# Mutating a minibinder against a sigma-70 domain protein

The target is an RNA polymerase sigma-70 domain-containing protein from Pseudomonadota.

Target sequence: MNSLTLANLCPNRDLNAYIAAVYQMPMLSKEEEKQLAEDLFQKGDLESAQKLVLAHLRVVVSVSRQYLSYGLSQADIIQEGNVGLMKAVRRFDPANGARLFSFAIHWIKAEIHEFILRNWKIVKVATTKAQRKLFLTYDL

Starting binder: DEEEEREAELKQRFLDRFSDSDAAREFMRKNFRVLESAGLKNAAEAAELLRELISEYFDRIREEVEEEMEEEEEQ

Modelled complex:
Amino acid sequence: MNSLTLANLCPNRDLNAYIAAVYQMPMLSKEEEKQLAEDLFQKGDLESAQKLVLAHLRVVVSVSRQYLSYGLSQADIIQEGNVGLMKAVRRFDPANGARLFSFAIHWIKAEIHEFILRNWKIVKVATTKAQRKLFLTYDL
Amino acid sequence: DEEEEREAELKQRFLDRFSDSDAAREFMRKNFRVLESAGLKNAAEAAELLRELISEYFDRIREEVEEEMEEEEEQ
């Protein structure tokens, strides 16, 4: 079996190391997540924000794969999703009982959708009316 | 209490700054290139470097906010 390097694992070389790193990050239990979220909002423990972001970068990578058919780079889609994740971490209230994952997905998708809409206008000369209608179902 | 107000202001500025869309985009894009250019041999080395890069981002944001508040207090 040939030894694999990060450079050999994926045709999109700009992302190989990033994606591999992201999936190495430990997942948080419900209890760990709640404690970190409480430390962030109640005690101002800023290291907790870092830990919450690191543990959920994999969610952004996974979500980004749903958007590859629009002809936009996965790196850019991940970038926009990561902004959504950071916004969610900033706004997450652990007292609501929801997991951060469930709350963050909405922010991640919102940022990716906004990015697609901005870039779909650039490409819309080549797109169908049905594809444009899909984006118009999102309220501004 | 003046110290409590300062601490709350620092926390608020940090929370707003680290989630700022332009700053986050610039930082995350650099991470892709730094990781690929480092010649790392495996995923565990890449994970450790990414952890350090994210930590440096958060530390930089904290330091920037602290410096701004110090300058405002001295003026």
């Amino acid at each position: 079996m040939n030894s694999l390097t990060l450079a050999n694992l994926c045709p999109n070389r700009d992302l190989n190391a990033y994606i591999a790193a992201v999936y190495q990050m430990p997942m948080l239990s419900k209890e760990e997540e709640k404690q970190l979220a409480e430390d962030l909002f109640q005690k101002g423990d800023l290291e907790s924000a870092q830990k919450l972001v690191l543990a959920h970068l994999r969610v952004v990578v996974s979500v980004s794969r749903q958007y590859l058919s629009y002809g936009l780079s996965q790196a850019d889609i991940i970038q926009e999703g990561n902004v959504g994740l950071m916004k969610a971490v900033r706004r997450f209230d652990p007292a609501n009982g929801a997991r951060l994952f469930s709350f963050a997905i909405h922010w991640i998708k919102a940022e990716i959708h906004e990015f697609i809409l901005r870039n779909w206008k650039i490409v819309k000369v080549a797109t169908t009316k049905a594809q444009r209608k899909l984006f118009l179902t999102y309220d501004l | 209490d003046e110290e409590e107000e300062r601490e709350a202001e620092l926390k608020q500025r940090f929370l707003d700054r680290f989630s700022d869309s332009d700053a986050a985009r610039e930082f995350m894009r650099k991470n892709f290139r730094v990781l690929e250019s480092a010649g790392l041999k495996n995923a565990a080395e890449a994970a450790e470097l990414l952890r350090e890069l994210i930590s440096e981002y958060f530390d930089r944001i904290r330091e920037e906010v602290e410096e701004e508040m110090e300058e405002e207090e001295e003026q």

All structures and effects on binding described here are computed, and none has been tested experimentally.

## Step 1: p.Gln12Glu, p.Ala43Pro

Q: The binder's Gln12, in helix 1, grazes the target's Arg90, while Ala43, in helix 3, rests on the target's Ala20 and Gln24. Is this variant predicted to at least match the incumbent, our starting design?

A: Yes, it roughly matches it, and the incumbent stays. Glu12 forms a salt bridge with Arg90 and Pro43 keeps alanine's partners. The new charge pair brings no evident net benefit.

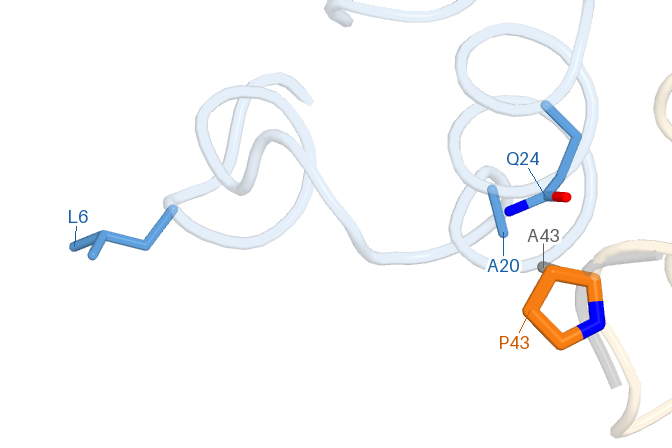
p.Ala43Pro near the target's Ala20 and Gln24, with the old side chain gray, the new one orange and target residues blue. These views use one predicted model apiece and draw its polar contacts as dashes; the text counts only contacts that most of the models share.

## Step 2: p.Leu15Met, p.Leu50Ala, p.Arg51Tyr

Q: Leu15, in helix 1, meets the target's Leu40 and Arg90. In helix 3, Leu50 lies against the target's Tyr18, Ala21 and Met25, and Arg51 also reaches Met25. Do predictions support taking these mutations into affinity maturation?

A: No, they seem to undermine binding severely. No reliable bound structure emerges. Shrinking Leu50 plausibly empties a hydrophobic contact, though the other mutations could contribute.

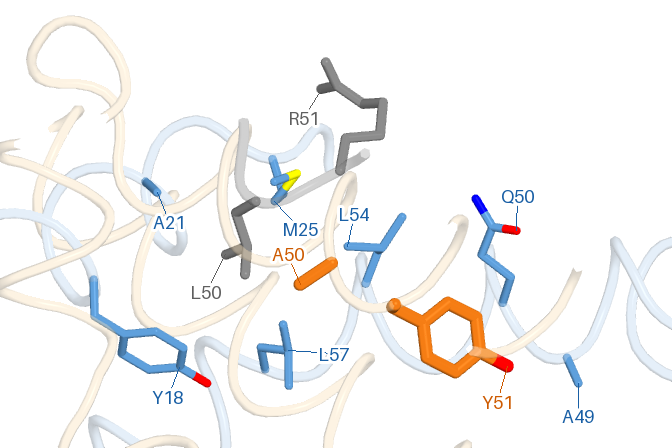
p.Leu50Ala and p.Arg51Tyr overlaid on the incumbent's pose, near the target's Tyr18, Ala21 and Met25.

## Step 3: p.Ala24Leu, p.Leu40Tyr, p.Arg51Ser

Q: Ala24, in helix 2, brushes the target's Val83 and Met86, the loop residue Leu40 skims the target's Leu6, and Arg51 leans on its Met25. Is predicted binding tighter or looser than the incumbent's?

A: Looser. Leu24 engages Val83 and Met86 and Tyr40 reaches the target's Ala17, but Ser51 hardly reaches Met25, and the binder's Met28 loses the target's Asn82. The added bulk may disturb the fit, or serine may be too short.

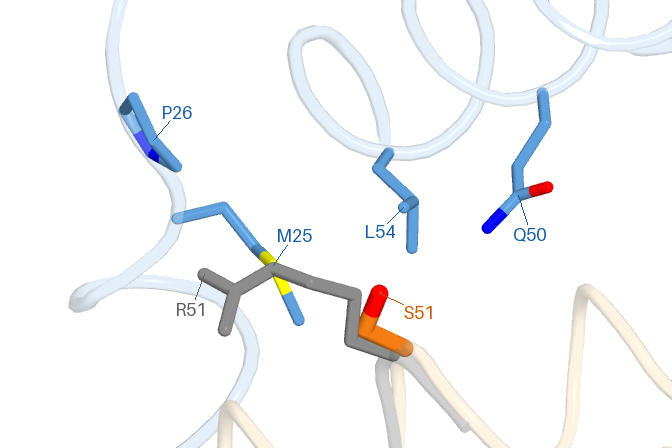
p.Arg51Ser beside the target's Met25, Gln50 and Leu54.

## Step 4: p.Arg25Tyr, p.Glu36Asn, p.Lys41Thr

Q: In helix 2, Arg25 lies along the target's Gln79 and salt-bridges its Glu80, close to its like-charged Arg118. Glu36 touches the target's Arg13 and Asp14, while the loop's Lys41 has no lasting partner. Does the modelled variant meet the incumbent's standard?

A: It draws level and is not kept. Tyr25 retains Gln79 and Glu80 and hydrogen-bonds to the target's Asp76. Asn36 keeps only Asp14, and Thr41 stays free. The new bond and reduced repulsion may offset the lost salt bridge.

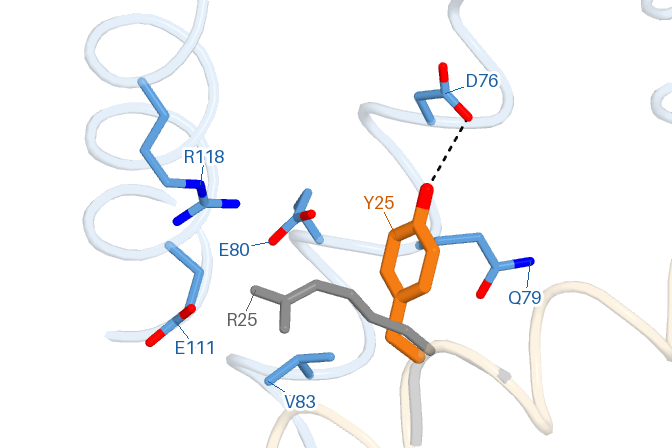
p.Arg25Tyr among the target's Asp76, Gln79, Glu80 and Arg118.

## Step 5: p.Ala43Leu, p.Leu50Val

Q: In helix 3, Ala43 faces the target's Ala20 and Gln24, and Leu50 covers its Tyr18, Ala21 and Met25. Should this pair go forward?

A: No, predicted binding drops sharply. Leu43 keeps alanine's partners, but the binder shifts, and both Val50 and the binder's Ala46 lose the target's Ala21. Extra bulk at 43 and shorter reach at 50 probably unseat the helix.

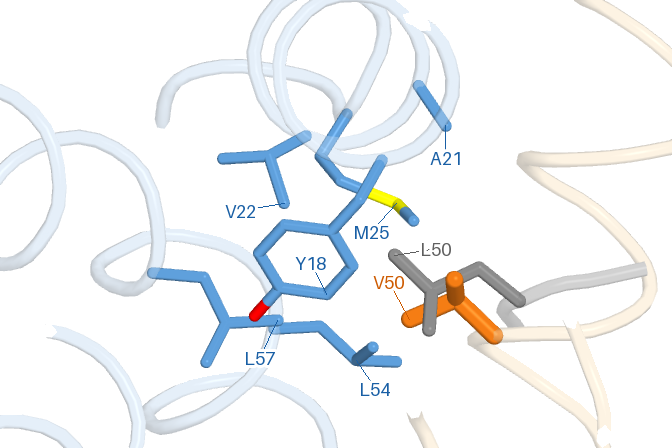
p.Leu50Val facing the target's Tyr18, Ala21 and Met25.

## Step 6: p.Ala24Arg, p.Lys41Trp

Q: Ala24 sits at the edge of the target's Val83 and Met86, and Lys41 holds nothing steadily. Does the modelled grip tighten or loosen?

A: It loosens drastically, leaving no trustworthy pose. A long, charged arginine likely suits that nonpolar patch poorly, although tryptophan could also upset the loop.

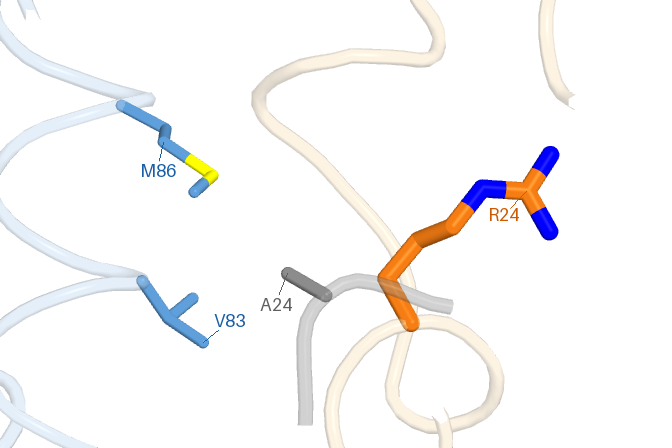
p.Ala24Arg next to the target's Val83 and Met86.

## Step 7: p.Asn42Leu, p.Ala43Leu, p.Ala47Ile

Q: Asn42 is a loop residue with no stable target contact. Ala43 and Ala47 together nestle against the target's Ala20, Ala21 and Gln24. Is the variant expected to clear the incumbent's bar?

A: No, it falls far short, and its placement is uncertain. These helices seem to approach too closely for bulky side chains. Both variants carrying Leu43 fare badly, though neither isolates it.

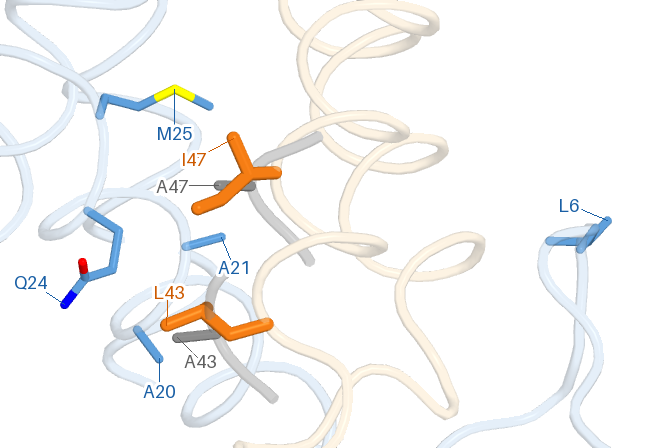
p.Ala43Leu and p.Ala47Ile opposite the target's Ala20, Ala21 and Gln24.

## Step 8: p.Phe14Glu, p.Met28Lys

Q: Phe14, in helix 1, touches the target's Leu46. Met28, in helix 2, fits among the target's Tyr18, Gln79 and Asn82. Do these mutations belong in the maturation round?

A: No, they are predicted to weaken binding. Glu14 still meets Leu46, but Lys28 leaves Tyr18 and only skims the other two. Lysine's charge is probably costly to bury here, and glutamate may add to the loss.

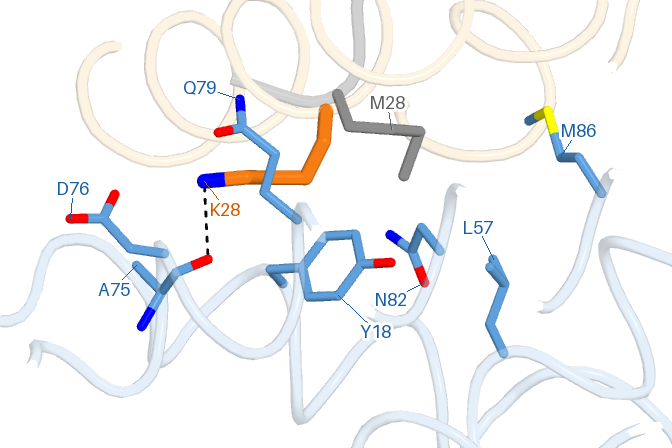
p.Met28Lys near the target's Tyr18, Gln79 and Asn82.

## Step 9: p.Asp16Val, p.Phe18Met

Q: In helix 1, Asp16 salt-bridges the target's Arg90, and Phe18 contacts its Ala49, Met86 and Arg90. Is the variant expected to bind more tightly or more loosely?

A: More tightly, and it becomes the incumbent. Val16 rests against Arg90, while Met18 settles on the target's Met86 and Val89. The binder's Phe58 also gains the target's Val53. Flexible methionine may fit this hydrophobic surface better than a rigid ring, but the mutations share the credit.

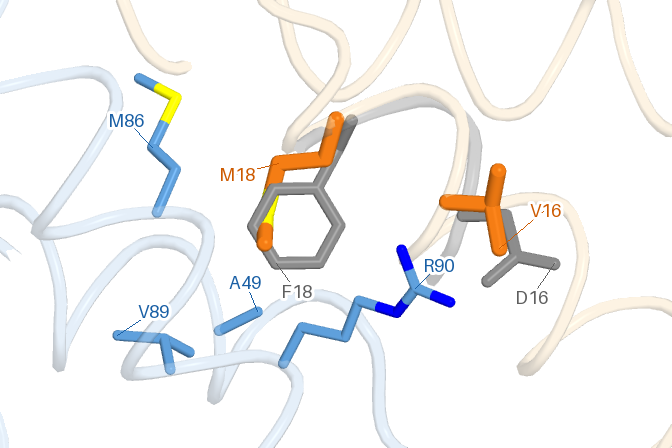
p.Phe18Met and p.Asp16Val around the target's Met86, Val89 and Arg90.

## Step 10: p.Met28Phe, p.Ile54Leu

Q: Met28 touches the target's Tyr18, Gln79 and Asn82, while Ile54, in helix 3, touches only the target's Leu54. Do predictions put this variant at least level with the incumbent?

A: Yes, it surpasses it, and both mutations carry forward. Phe28 keeps Asn82 and trades its other partners for the target's Leu57 and Met86. The binder's new Leu54 spans the target's Gln50, Val53 and Leu54. Fuller hydrophobic packing at either site could explain the gain.

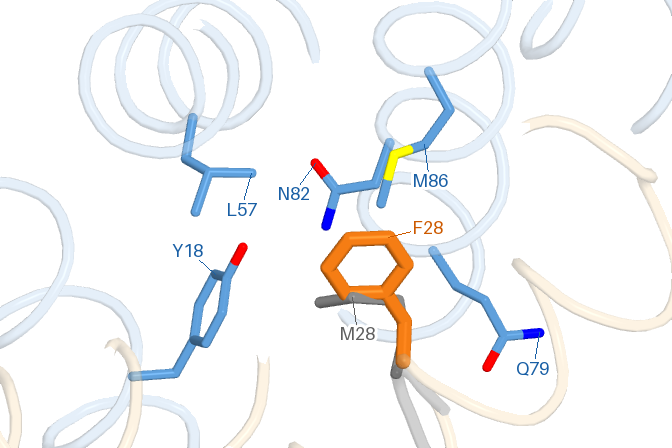
p.Met28Phe among the target's Leu57, Asn82 and Met86.

## Step 11: p.Phe14Lys, p.Val16Asp, p.Ala44Gln

Q: Phe14 lies on the target's Leu46 and Val16 on its Arg90, while Ala44, in helix 3, grazes its Gln24. Are these worth taking into maturation?

A: They are optional, as predicted binding hardly changes, and the incumbent stays. Lys14 keeps Leu46 and hydrogen-bonds to the backbone of the target's Gly44. Asp16 restores the salt bridge, and Gln44 remains peripheral. This hints that Met18 matters more than Val16 in step 9, without proving it.

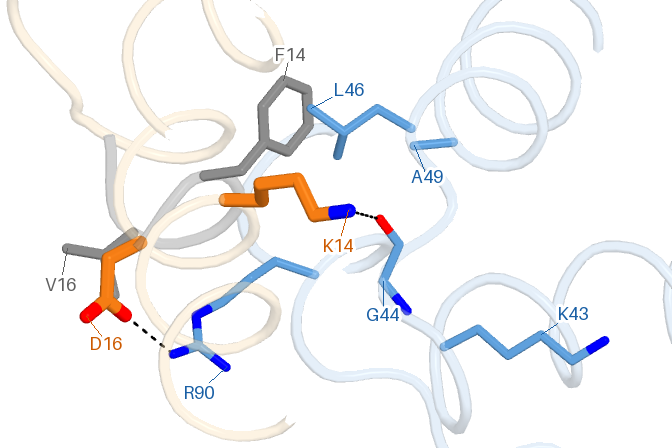
p.Phe14Lys and p.Val16Asp by the target's Gly44, Leu46 and Arg90.

## Step 12: p.Phe14Lys, p.Ser19Ala

Q: Phe14 meets the target's Leu46, and Ser19, also in helix 1, meets its Met86, Lys87 and Arg90. Is computed binding stronger or weaker?

A: Neither, so the incumbent holds. Lys14 repeats its contacts from step 11, and Ala19 keeps all of serine's partners. The hydroxyl at 19 appears dispensable.

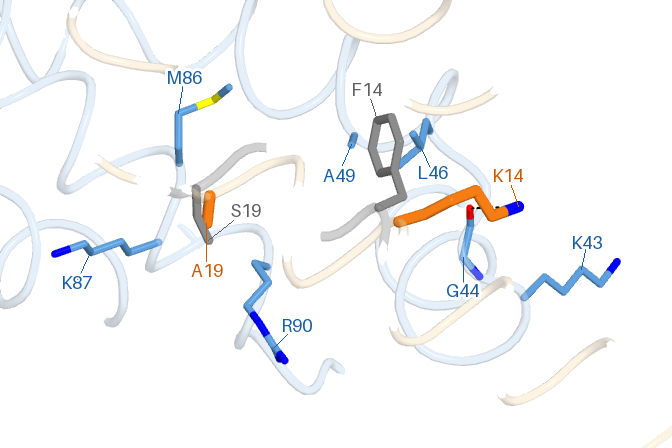
p.Ser19Ala and p.Phe14Lys with the target's Gly44, Leu46, Met86, Lys87 and Arg90.

## Step 13: p.Ser21Tyr, p.Arg51His, p.Ser55Gly

Q: Ser21, in helix 2, hydrogen-bonds to the target's Lys87. Arg51 now touches the target's Leu54 and makes a backbone hydrogen bond to its Gln50, which Ser55 brushes. Does predicted binding reach the incumbent's level?

A: Yes, but only as a tie, so nothing is adopted. Tyr21 switches to the target's Glu80 and Val83, hydrogen-bonding to the former. His51 keeps arginine's contacts and adds a hydrogen bond to Gln50, while Gly55 stays marginal. Losses may cancel gains, since the binder's Met18 slips off the target's Met86.

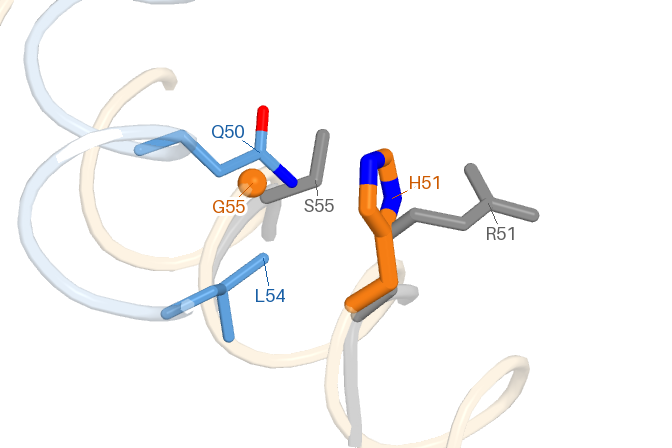
p.Arg51His and p.Ser55Gly alongside the target's Gln50 and Leu54.

## Step 14: p.Glu7Lys, p.Asn31Gly, p.Ala43Pro

Q: Glu7, in helix 1, and Asn31, in helix 2, have no steady target partners. Ala43 sits on the target's Ala20 and Gln24. Should these mutations advance?

A: Yes, they are predicted to boost binding, giving a new incumbent. Lys7 touches the target's Gly44 and hydrogen-bonds to the backbone of its Lys43. The binder's Lys11 gains the target's Phe41 and Leu46. Gly31 contacts nothing steadily, and Pro43 keeps alanine's partners. Since Pro43 also appears in the tie at step 1, better anchoring of helix 1 is a plausible but unproven cause.

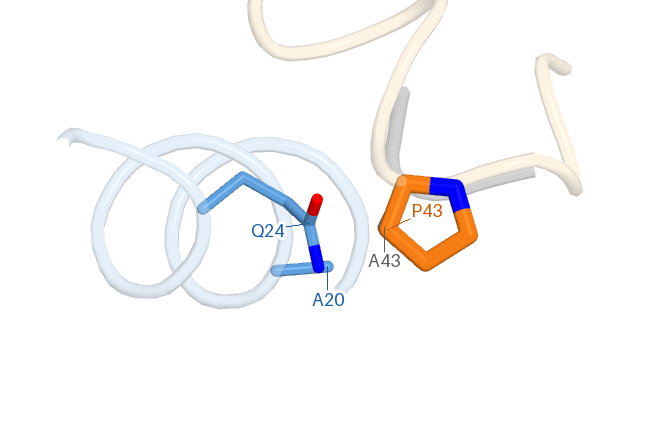
p.Ala43Pro against the target's Ala20 and Gln24.

## Step 15: p.Glu36His, p.Ala47Ser

Q: Glu36 presses against the target's like-charged Asp14, and Ala47 against its Ala21 and Gln24. Does the modelled variant hold on more firmly or less?

A: About equally, and the incumbent remains. His36 keeps Asp14 and hydrogen-bonds to the backbone of the target's Arg13. Ser47, still small, swaps Gln24 for the target's Met25. As in step 4, removing the acid at 36 brings no clear benefit, suggesting that the repulsion is mild.

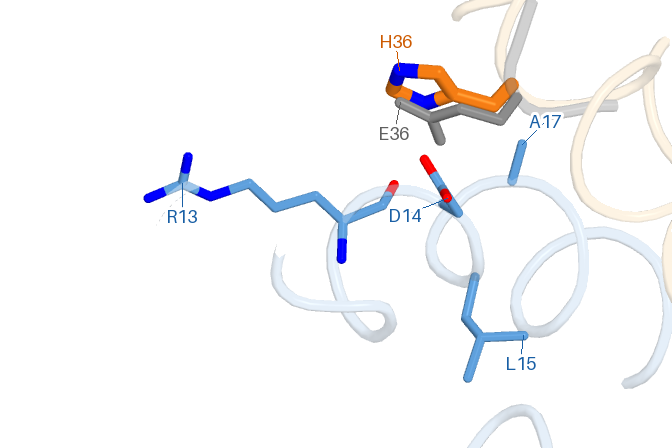
p.Glu36His near the target's Arg13 and Asp14.

## Step 16: p.Phe14Arg, p.Leu15Gln

Q: Phe14 covers the target's Leu46, and Leu15 tucks against its Leu40, Phe41 and Arg90. Is this variant predicted to keep pace with the incumbent?

A: No, it falls short. Arg14 retains Leu46, but Gln15 exchanges leucine's packing for a touch on the target's Gly44 and a hydrogen bond to the Leu40 backbone. The binder's Lys7 also loses its hold. Because lysine is tolerated at 14, the polar residue at 15 is the likelier cause.

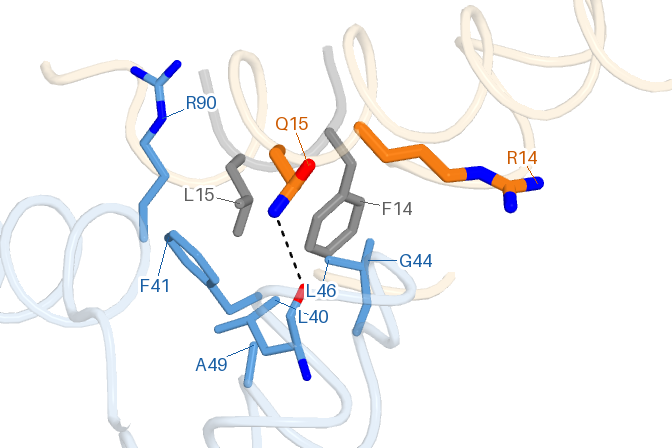
p.Leu15Gln and p.Phe14Arg near the target's Leu40, Phe41, Gly44 and Leu46.

## What this target wants

The best design comes from step 14 and is predicted to bind far better than the start. It carries p.Glu7Lys, p.Asp16Val, p.Phe18Met, p.Met28Phe, p.Asn31Gly, p.Ala43Pro and p.Ile54Leu.

Final binder: DEEEERKAELKQRFLVRMSDSDAAREFFRKGFRVLESAGLKNPAEAAELLRELLSEYFDRIREEVEEEMEEEEEQ

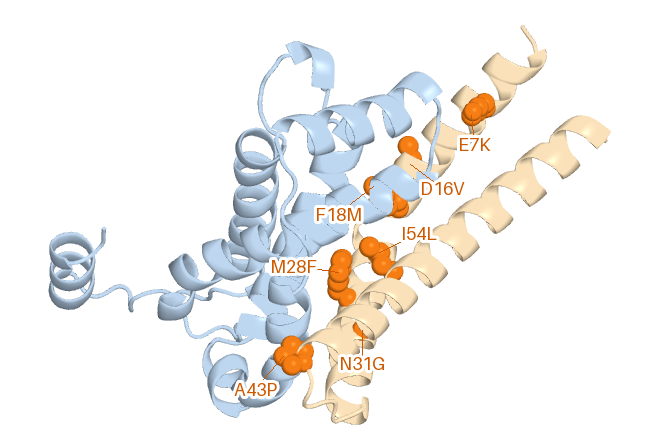
The final complex, with the target pale blue, the binder pale orange and side chains that differ from the start as orange spheres.

Most mutations are tested only in groups, so preferences at single positions are inferences. The predictions favor hydrophobic side chains from all three binder helices. Helix 1 places Leu15 on the target's Leu40 and Phe41, and Met18 on its Met86 and Val89. Helix 2 sets Phe28 against the target's Leu57 and Met86, with Phe32 on its Tyr18 and Ile78. Helix 3 puts Leu50 on the target's Tyr18 and Met25, and Leu54 beside its Val53.

Around this core, the models favor compact residues at binder positions 24, 43 and 47, and lysines at 7 and 11 that reach the backbone around the target's Phe41 to Gly44. Positions 16, 25 and 36 accept varied chemistry, and extra polar bonds alone promise little.

The predictions argue against shortening Leu50, crowding the small positions, or putting polar or charged side chains at 15 and 28.